Student: This site on the flagellar motor switch protein FliN-like C-terminal domain-containing protein, from Poribacteria bacterium, mixes greasy side chains with amides and charges. How can a 65-residue minibinder cover the hydrophobic surface without leaving polar groups short of partners?

The target is: MEENVVNEDIADDGAAAAEQANMDILLDVPLVVHVQVGQTRMPLREVLKLGPGSILRLNKNEGDGVELYINGRLIANGQIIQTPEGNIGVEVTSIVTRAERLRSVT

The starting binder is: SVYIPEENQRAFARLRSIFYDLVRQGSYDLAKELLEIMEEFFGAAPEFRREIERLYRELEEEINQ

Here is the predicted structure of the unmutated complex.
């Protein structure tokens, strides 16, 4: 009687531990996020003229925001920001995609 | 055509491996949730979409015996 209860508790703990380990590995898989600040269309003759100092006019104003993509799918909108250290970053302003949350939370 | 960075291609392979681990462990609900995440972030690329569809069929077979 006692051994059966202990074995079931150990087996339950082992299955839960394995599931949590897989969840942690899954959640830590890195993905590259692409930030698109804008785009423009240009005839080939103008592309061949590009050089240092060229200015390309985009279809956006400085405050219009940027789009965040993973693998060609729009996932969020954002704004370019400056960190206190002078680096650039993106503040997410809205989420476009919604994946169902895994059971790693409680 | 959809550009998929090499790192994200490697991420797909890792997620697929985790999917098989979940199936072996009988964690079918999590395996399905993982496939939904994979479809959301990789499904725009046809080759990955086809692979994800295959994985859905394998999961369904495993659940139904």
């Amino acid at each position: 009687m006692e051994e059966n209860v202990v074995n079931e508790d150990i087996a339950d703990d082992g299955a839960a531990a394995a599931e949590q380990a897989n969840m942690d590995i899954l959640l830590d898989v890195p993905l590259v996020v692409h930030v698109q600040v804008g785009q423009t269309r240009m005839p080939l003759r103008e592309v061949l003229k590009l050089g240092p100092g060229s200015i390309l006019r985009l279809n956006k104003n400085e405050g219009d925001g940027v789009e965040l993509y993973i693998n060609g799918r729009l996932i969020a909108n954002g704004q370019i920001i400056q960190t206190p250290e002078g680096n650039i970053g993106v503040e997410v302003t809205s989420i476009v995609t919604r994946a169902e949350r895994l059971r790693s939370v409680t | 055509s959809v550009y998929i960075p090499e790192e994200n291609q490697r991420a797909f392979a890792r997620l697929r491996s985790i999917f098989y681990d979940l199936v072996r462990q009988g964690s079918y609900d999590l395996a399905k949730e993982l496939l939904e995440i994979m479809e959301e972030f990789f499904g725009a690329a046809p080759e990955f979409r086809r692979e994800i569809e295959r994985l859905y069929r394998e999961l369904e077979e495993e659940i139904n015996q």

Tutor: We can follow that through rounds of binder mutations, each compared with the working design, meaning the best so far. All structures and outcomes here are computed, and none is measured.

Student: What do N8->R and D21->E do in round 1?

Tutor: They are predicted to weaken binding, so we keep the starting design. Binder N8, in helix 1, sits against target L31, V32 and N71, hydrogen bonding to N71 and the V32 backbone, whereas binder D21 only grazes target N22. Arginine may be too long to replace that small amide, but the variant has no reliable placement to confirm this.

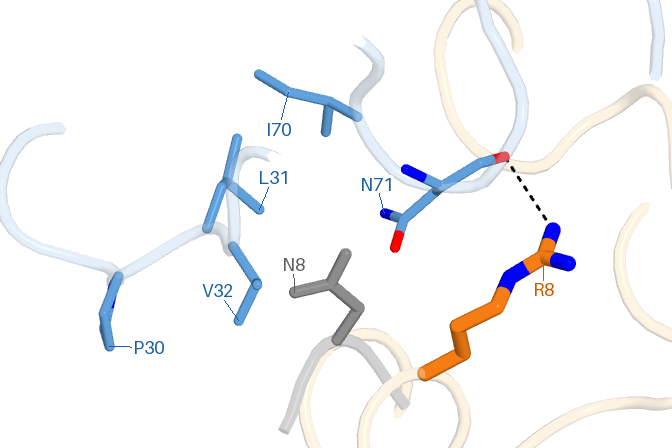
N8->R near target L31, V32 and N71, with the old side chain gray, the new one orange and target residues blue. The close-ups each come from a single predicted structure, whose polar contacts are dashed; the discussion ignores those that don't recur across predictions.

Student: And I4->V with F41->I in round 2?

Tutor: Predicted binding is about the same, and neither is kept. Binder V4 meets target N71 as isoleucine does. Binder position 41, in helix 2, trades target I70, I75 and A99 for L31, while its backbone still hydrogen bonds to target N71. One hydrophobic contact may compensate for another.

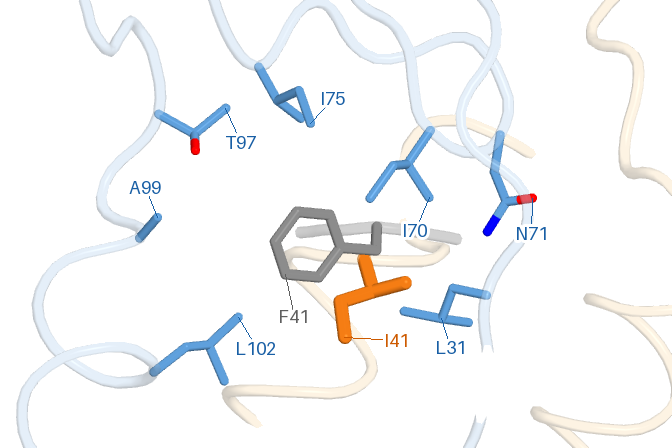
F41->I among target L31, I70, N71, I75 and A99.

Student: Round 3 pairs P5->K with E39->A. What happens?

Tutor: This variant is predicted to bind worse and is dropped. Binder P5 rests on target V32, and binder E39 just brushes target R73. The new contacts are uncertain, though losing proline's rigid ring could loosen the loop leading into helix 1.

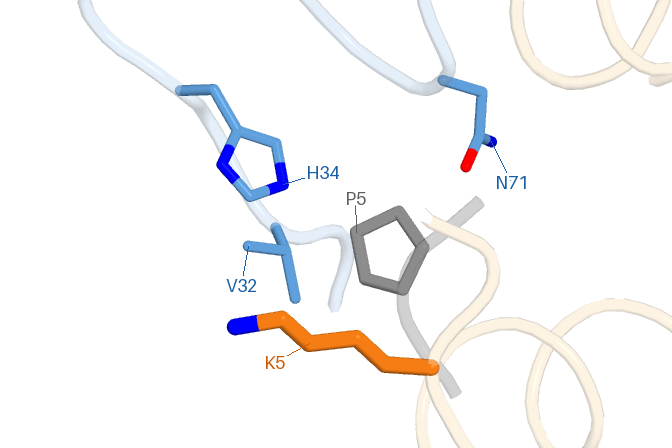
P5->K near target V32, H34 and N71.

Student: How about E40->W and A44->L in round 4?

Tutor: Together they are predicted to strengthen binding greatly, and both enter the working design. Binder E40 hydrogen bonds to target T97 and the backbone of R98 and A99. Tryptophan gives those up and lies against target R73 and V96, retaining the backbone hydrogen bond to R73. Binder L44 also settles against target R73, which alanine hardly reaches. Arginine has a hydrocarbon stem and a flat head, so covering it with large nonpolar groups plausibly helps.

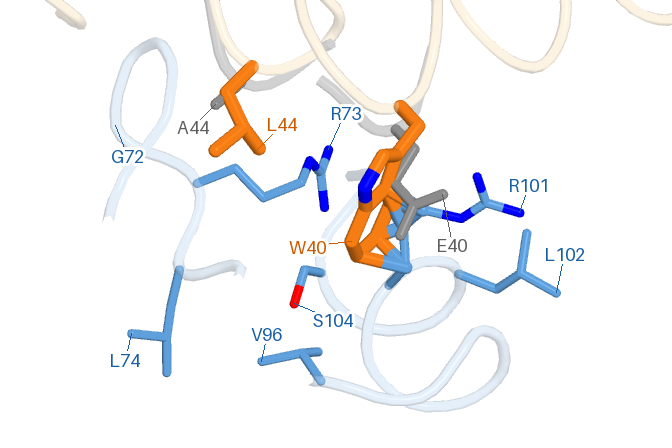
E40->W and A44->L around target G72, R73, L74 and V96.

Student: What follows from W40->E and A45->E in round 5?

Tutor: We expect a much weaker binder, so W40 stays. Glutamate at binder position 40 keeps the backbone bond but exchanges the packing against target R73 and V96 for T97. Binder position 45 has no lasting target contact either way. That points to the tryptophan as important, although the added charge at 45 could contribute.

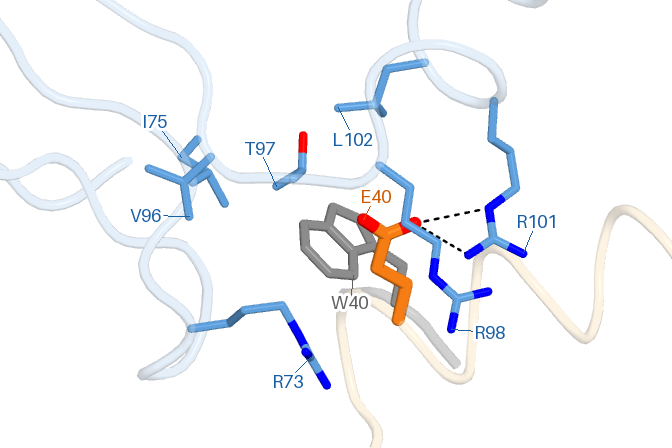
W40->E near target R73, V96, T97 and R98.

Student: Round 6 brings Q25->I and L30->K. How do they fare?

Tutor: The design is predicted to bind better, and both carry forward. Binder position 25 loses a hydrogen bond to target N22 and instead nestles against target A18 and E19, while binder I18 picks up contact with target N22. Binder K30 touches target E19 and M23, as leucine does. Added nonpolar contact and a positive charge near glutamate could each help, but their effects aren't separated.

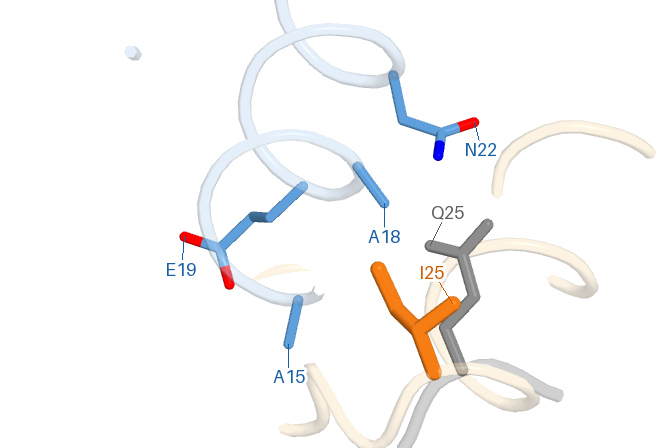
Q25->I beside target A15, A18, E19 and N22.

Student: What about I4->Y and E7->N in round 7?

Tutor: That pair is predicted to weaken binding sharply and is discarded. Binder I4 leans on target N71, and binder E7 on target V32. The variant cannot be placed with confidence, so crowding by tyrosine or lost reach with asparagine is only a guess.

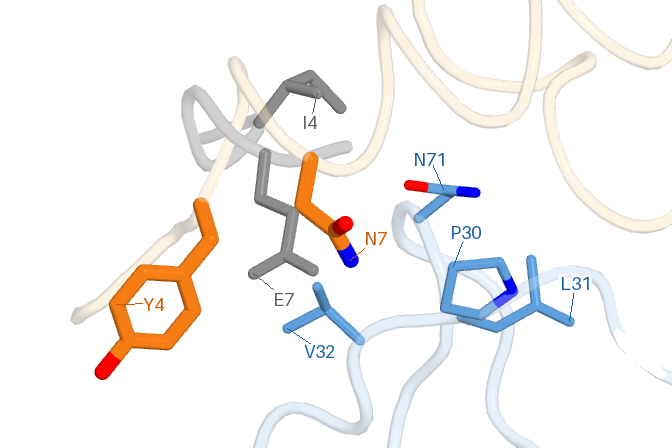
E7->N and I4->Y near target P30, L31, V32 and N71.

Student: And round 8, with Y3->R and F41->Y?

Tutor: It is predicted to bind far worse, leaving the working design unchanged. Binder position 3 loses its faint touch on target N71. Binder F41 here contacts target L31, I70 and L102, whereas tyrosine contacts I70 and I75 and keeps the backbone bond to target N71. Burying a hydroxyl among hydrocarbons may be costly, though the arginine could share the blame.

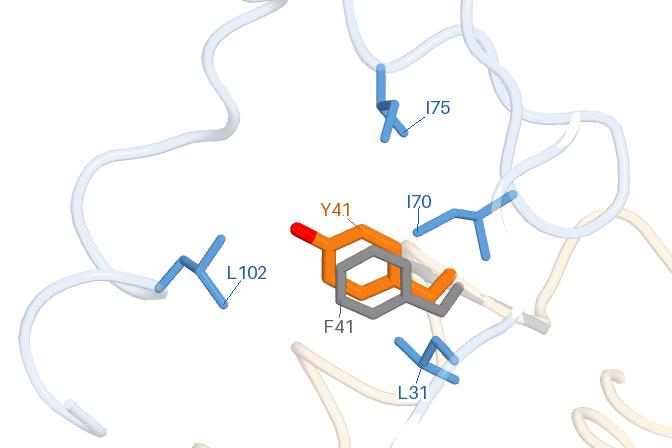
F41->Y among target L31, I70, I75 and L102.

Student: Round 9 combines I4->L, P5->L, L15->F and E36->A. What is the result?

Tutor: A far weaker binder is expected, and none is kept. Beforehand, binder I4, P5 and L15 meet target N71, V32 and V29 respectively, and binder E36 forms a salt bridge with target R101. Alanine cannot make that bridge, and the other changes reshape existing packing surfaces. With no dependable model of the new complex, the cause stays open.

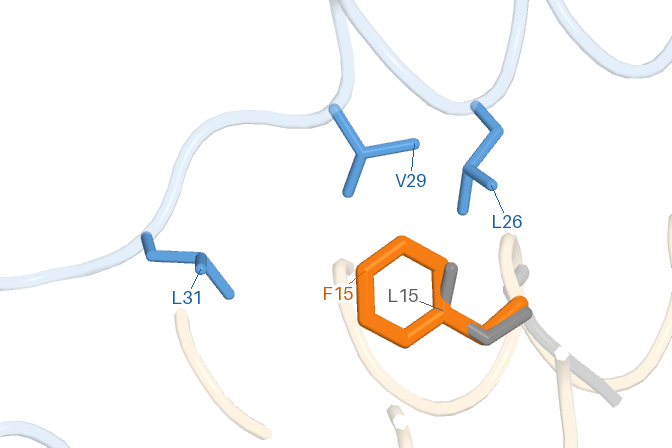
L15->F near target L26, V29 and L31.

Student: What do S27->Q and E36->D do in round 10?

Tutor: They are predicted to weaken binding and are set aside. Binder S27 hydrogen bonds to target E19, and binder E36 pairs with target R101, but neither replacement holds a steady contact. Packing also shifts away from target N22 and I25 toward M23, L26 and L27. Side-chain length may matter even when polarity is preserved.

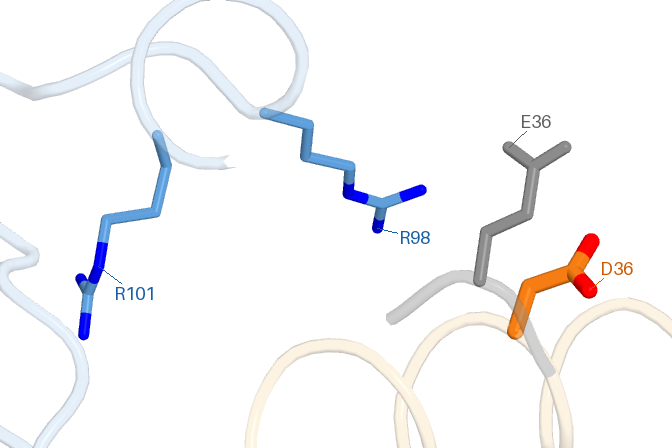
E36->D near target R98 and R101.

Student: How does round 11 go, with N8->S and L34->Y?

Tutor: The variant is predicted to bind much worse and is dropped. Its position on the target is uncertain. Serine may be too short for binder N8's hydrogen bonds to target V32 and N71, and tyrosine may be too bulky where binder L34 meets target L26.

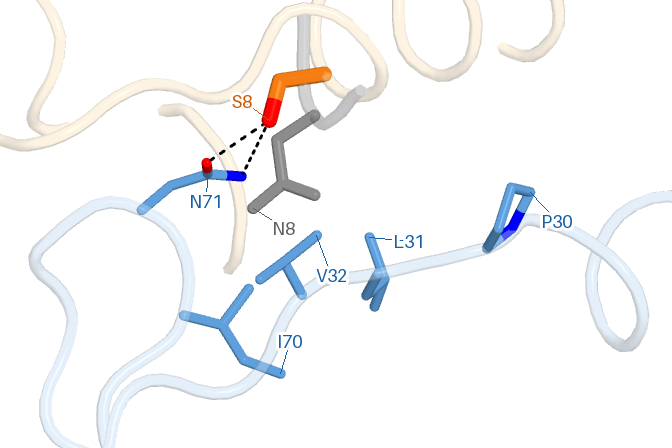
N8->S near target L31, V32 and N71.

Student: Round 12 has V2->T, D21->N, I37->L and E39->L. What happens?

Tutor: This is expected to be a stronger binder, and all four join the working design. Binder N21 hydrogen bonds to target N22, which aspartate only grazes. Binder position 2 eases off target N71, while binder L37 and L39 remain marginal contacts of target L26 and R73 respectively. The amide pairing is an attractive explanation, since asparagine both donates and accepts hydrogen bonds, but it isn't tested alone.

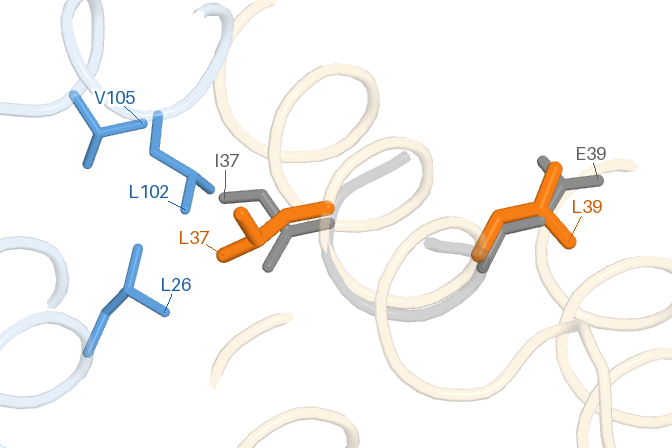
I37->L and E39->L with target L26, L102 and V105.

Student: And Y3->F with D29->G in round 13?

Tutor: Predicted binding hardly changes, so neither is adopted. Neither original residue contacts the target steadily. Afterward, binder F3 merely skims target N71 and binder G29 stays out of contact, which fits the lack of effect.

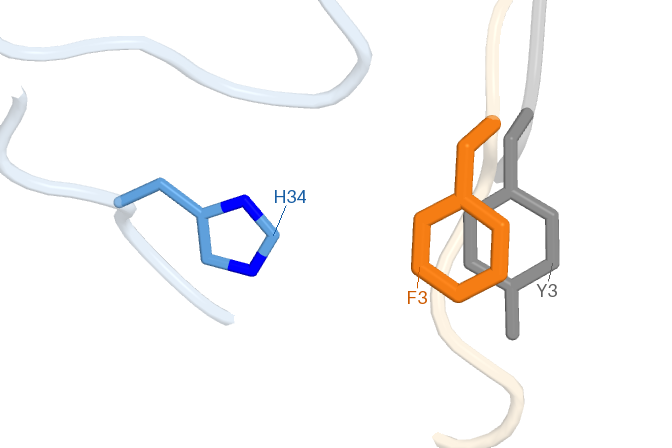
Y3->F with target H34.

Student: What comes of N21->I and F42->N in round 14?

Tutor: They are predicted to weaken binding greatly and are rejected. Isoleucine's side chain cannot make binder N21's hydrogen bond to target N22, and asparagine lacks the ring that binder F42 lays against target L31 and N71. Either loss could matter, and the variant's own contacts are unresolved.

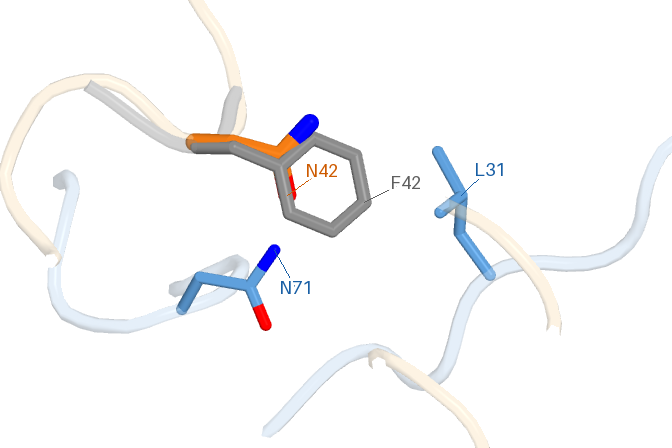
F42->N near target L31 and N71, with the variant laid onto the earlier design's pose.

Student: What about N8->Y, I18->T, L34->V and F42->L in round 15?

Tutor: That combination is predicted to bind far worse, and nothing carries forward. It removes binder N8's amide, shrinks binder I18 and L34 where they meet target L26, and takes a ring away from target L31. No trustworthy arrangement emerges, so lost hydrogen bonds and thinner packing are both candidates.

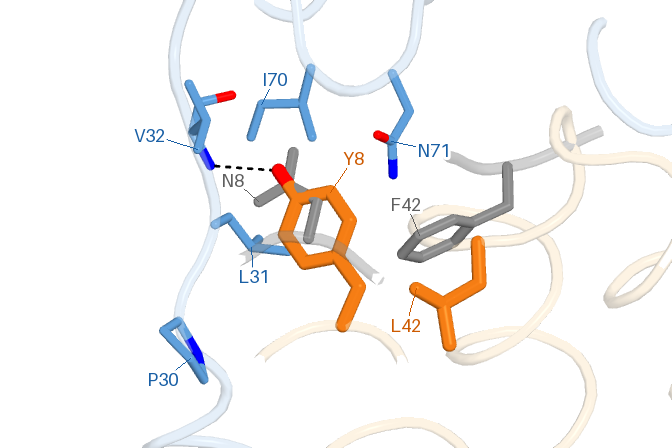
N8->Y and F42->L near target L31, V32, I70 and N71.

Student: And E36->D with F41->L in round 16?

Tutor: Binding is predicted to stay about level, so the working design stands. Binder E36 has no steady target contact by now, and aspartate has none either. Binder L41 keeps the contact with target I70 and the backbone bond to N71, and it gains target L31 as binder F42 loses it. The hydrophobic coverage seems simply redistributed.

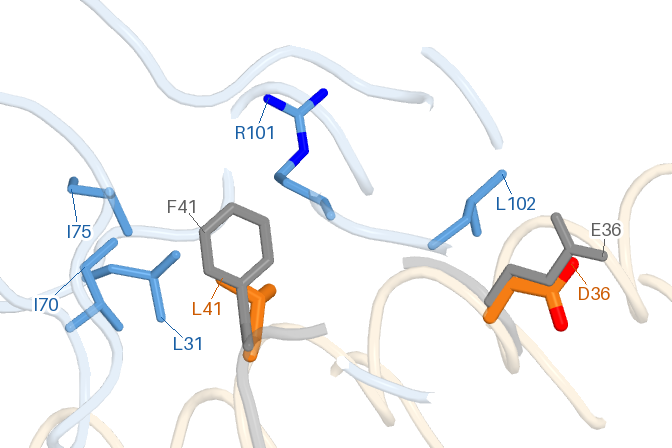
F41->L and E36->D with target L31, I70, I75, R101 and L102.

Student: Which design is best overall?

Tutor: The one from round 12, which is predicted to bind far better than the start and has a confidently modelled interface. It carries V2->T, D21->N, Q25->I, L30->K, I37->L, E39->L, E40->W and A44->L.

Its sequence is: STYIPEENQRAFARLRSIFYNLVRIGSYDKAKELLELMLWFFGLAPEFRREIERLYRELEEEINQ

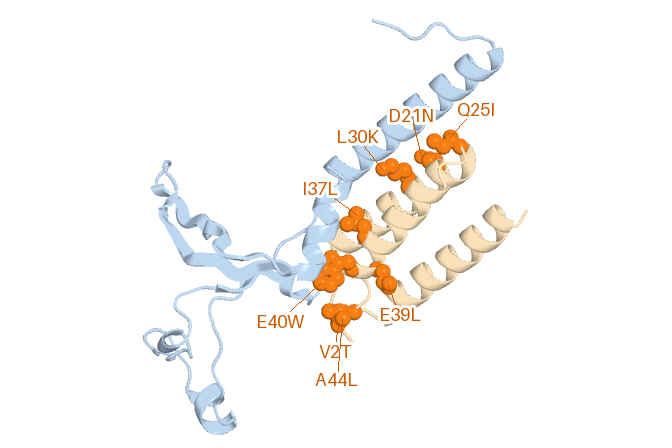
The whole final complex, with the target pale blue, the binder pale orange and side chains that differ from the start as orange spheres.

Student: So what does this target want from a binder?

Tutor: The predictions favor large nonpolar side chains around target R73, supplied by binder W40 and L44, with the tryptophan also reaching target V96. Along the target helix from A18 to L26, they favor hydrophobic binder I18, L22, I25 and L34, alongside polar partners: binder N21 for target N22, and binder S27 and K30 for target E19.

Around target L31, V32 and N71, they favor keeping binder N8's small amide, surrounded by binder I4, P5, E7 and F42. Every variant replacing N8 is predicted to bind worse, though each includes other mutations. Binder position 41 appears to accept phenylalanine, isoleucine or leucine. With the same caution about combined mutations, the predictions argue against glutamate at binder position 40, a hydroxyl at 41 and a small polar side chain at 42.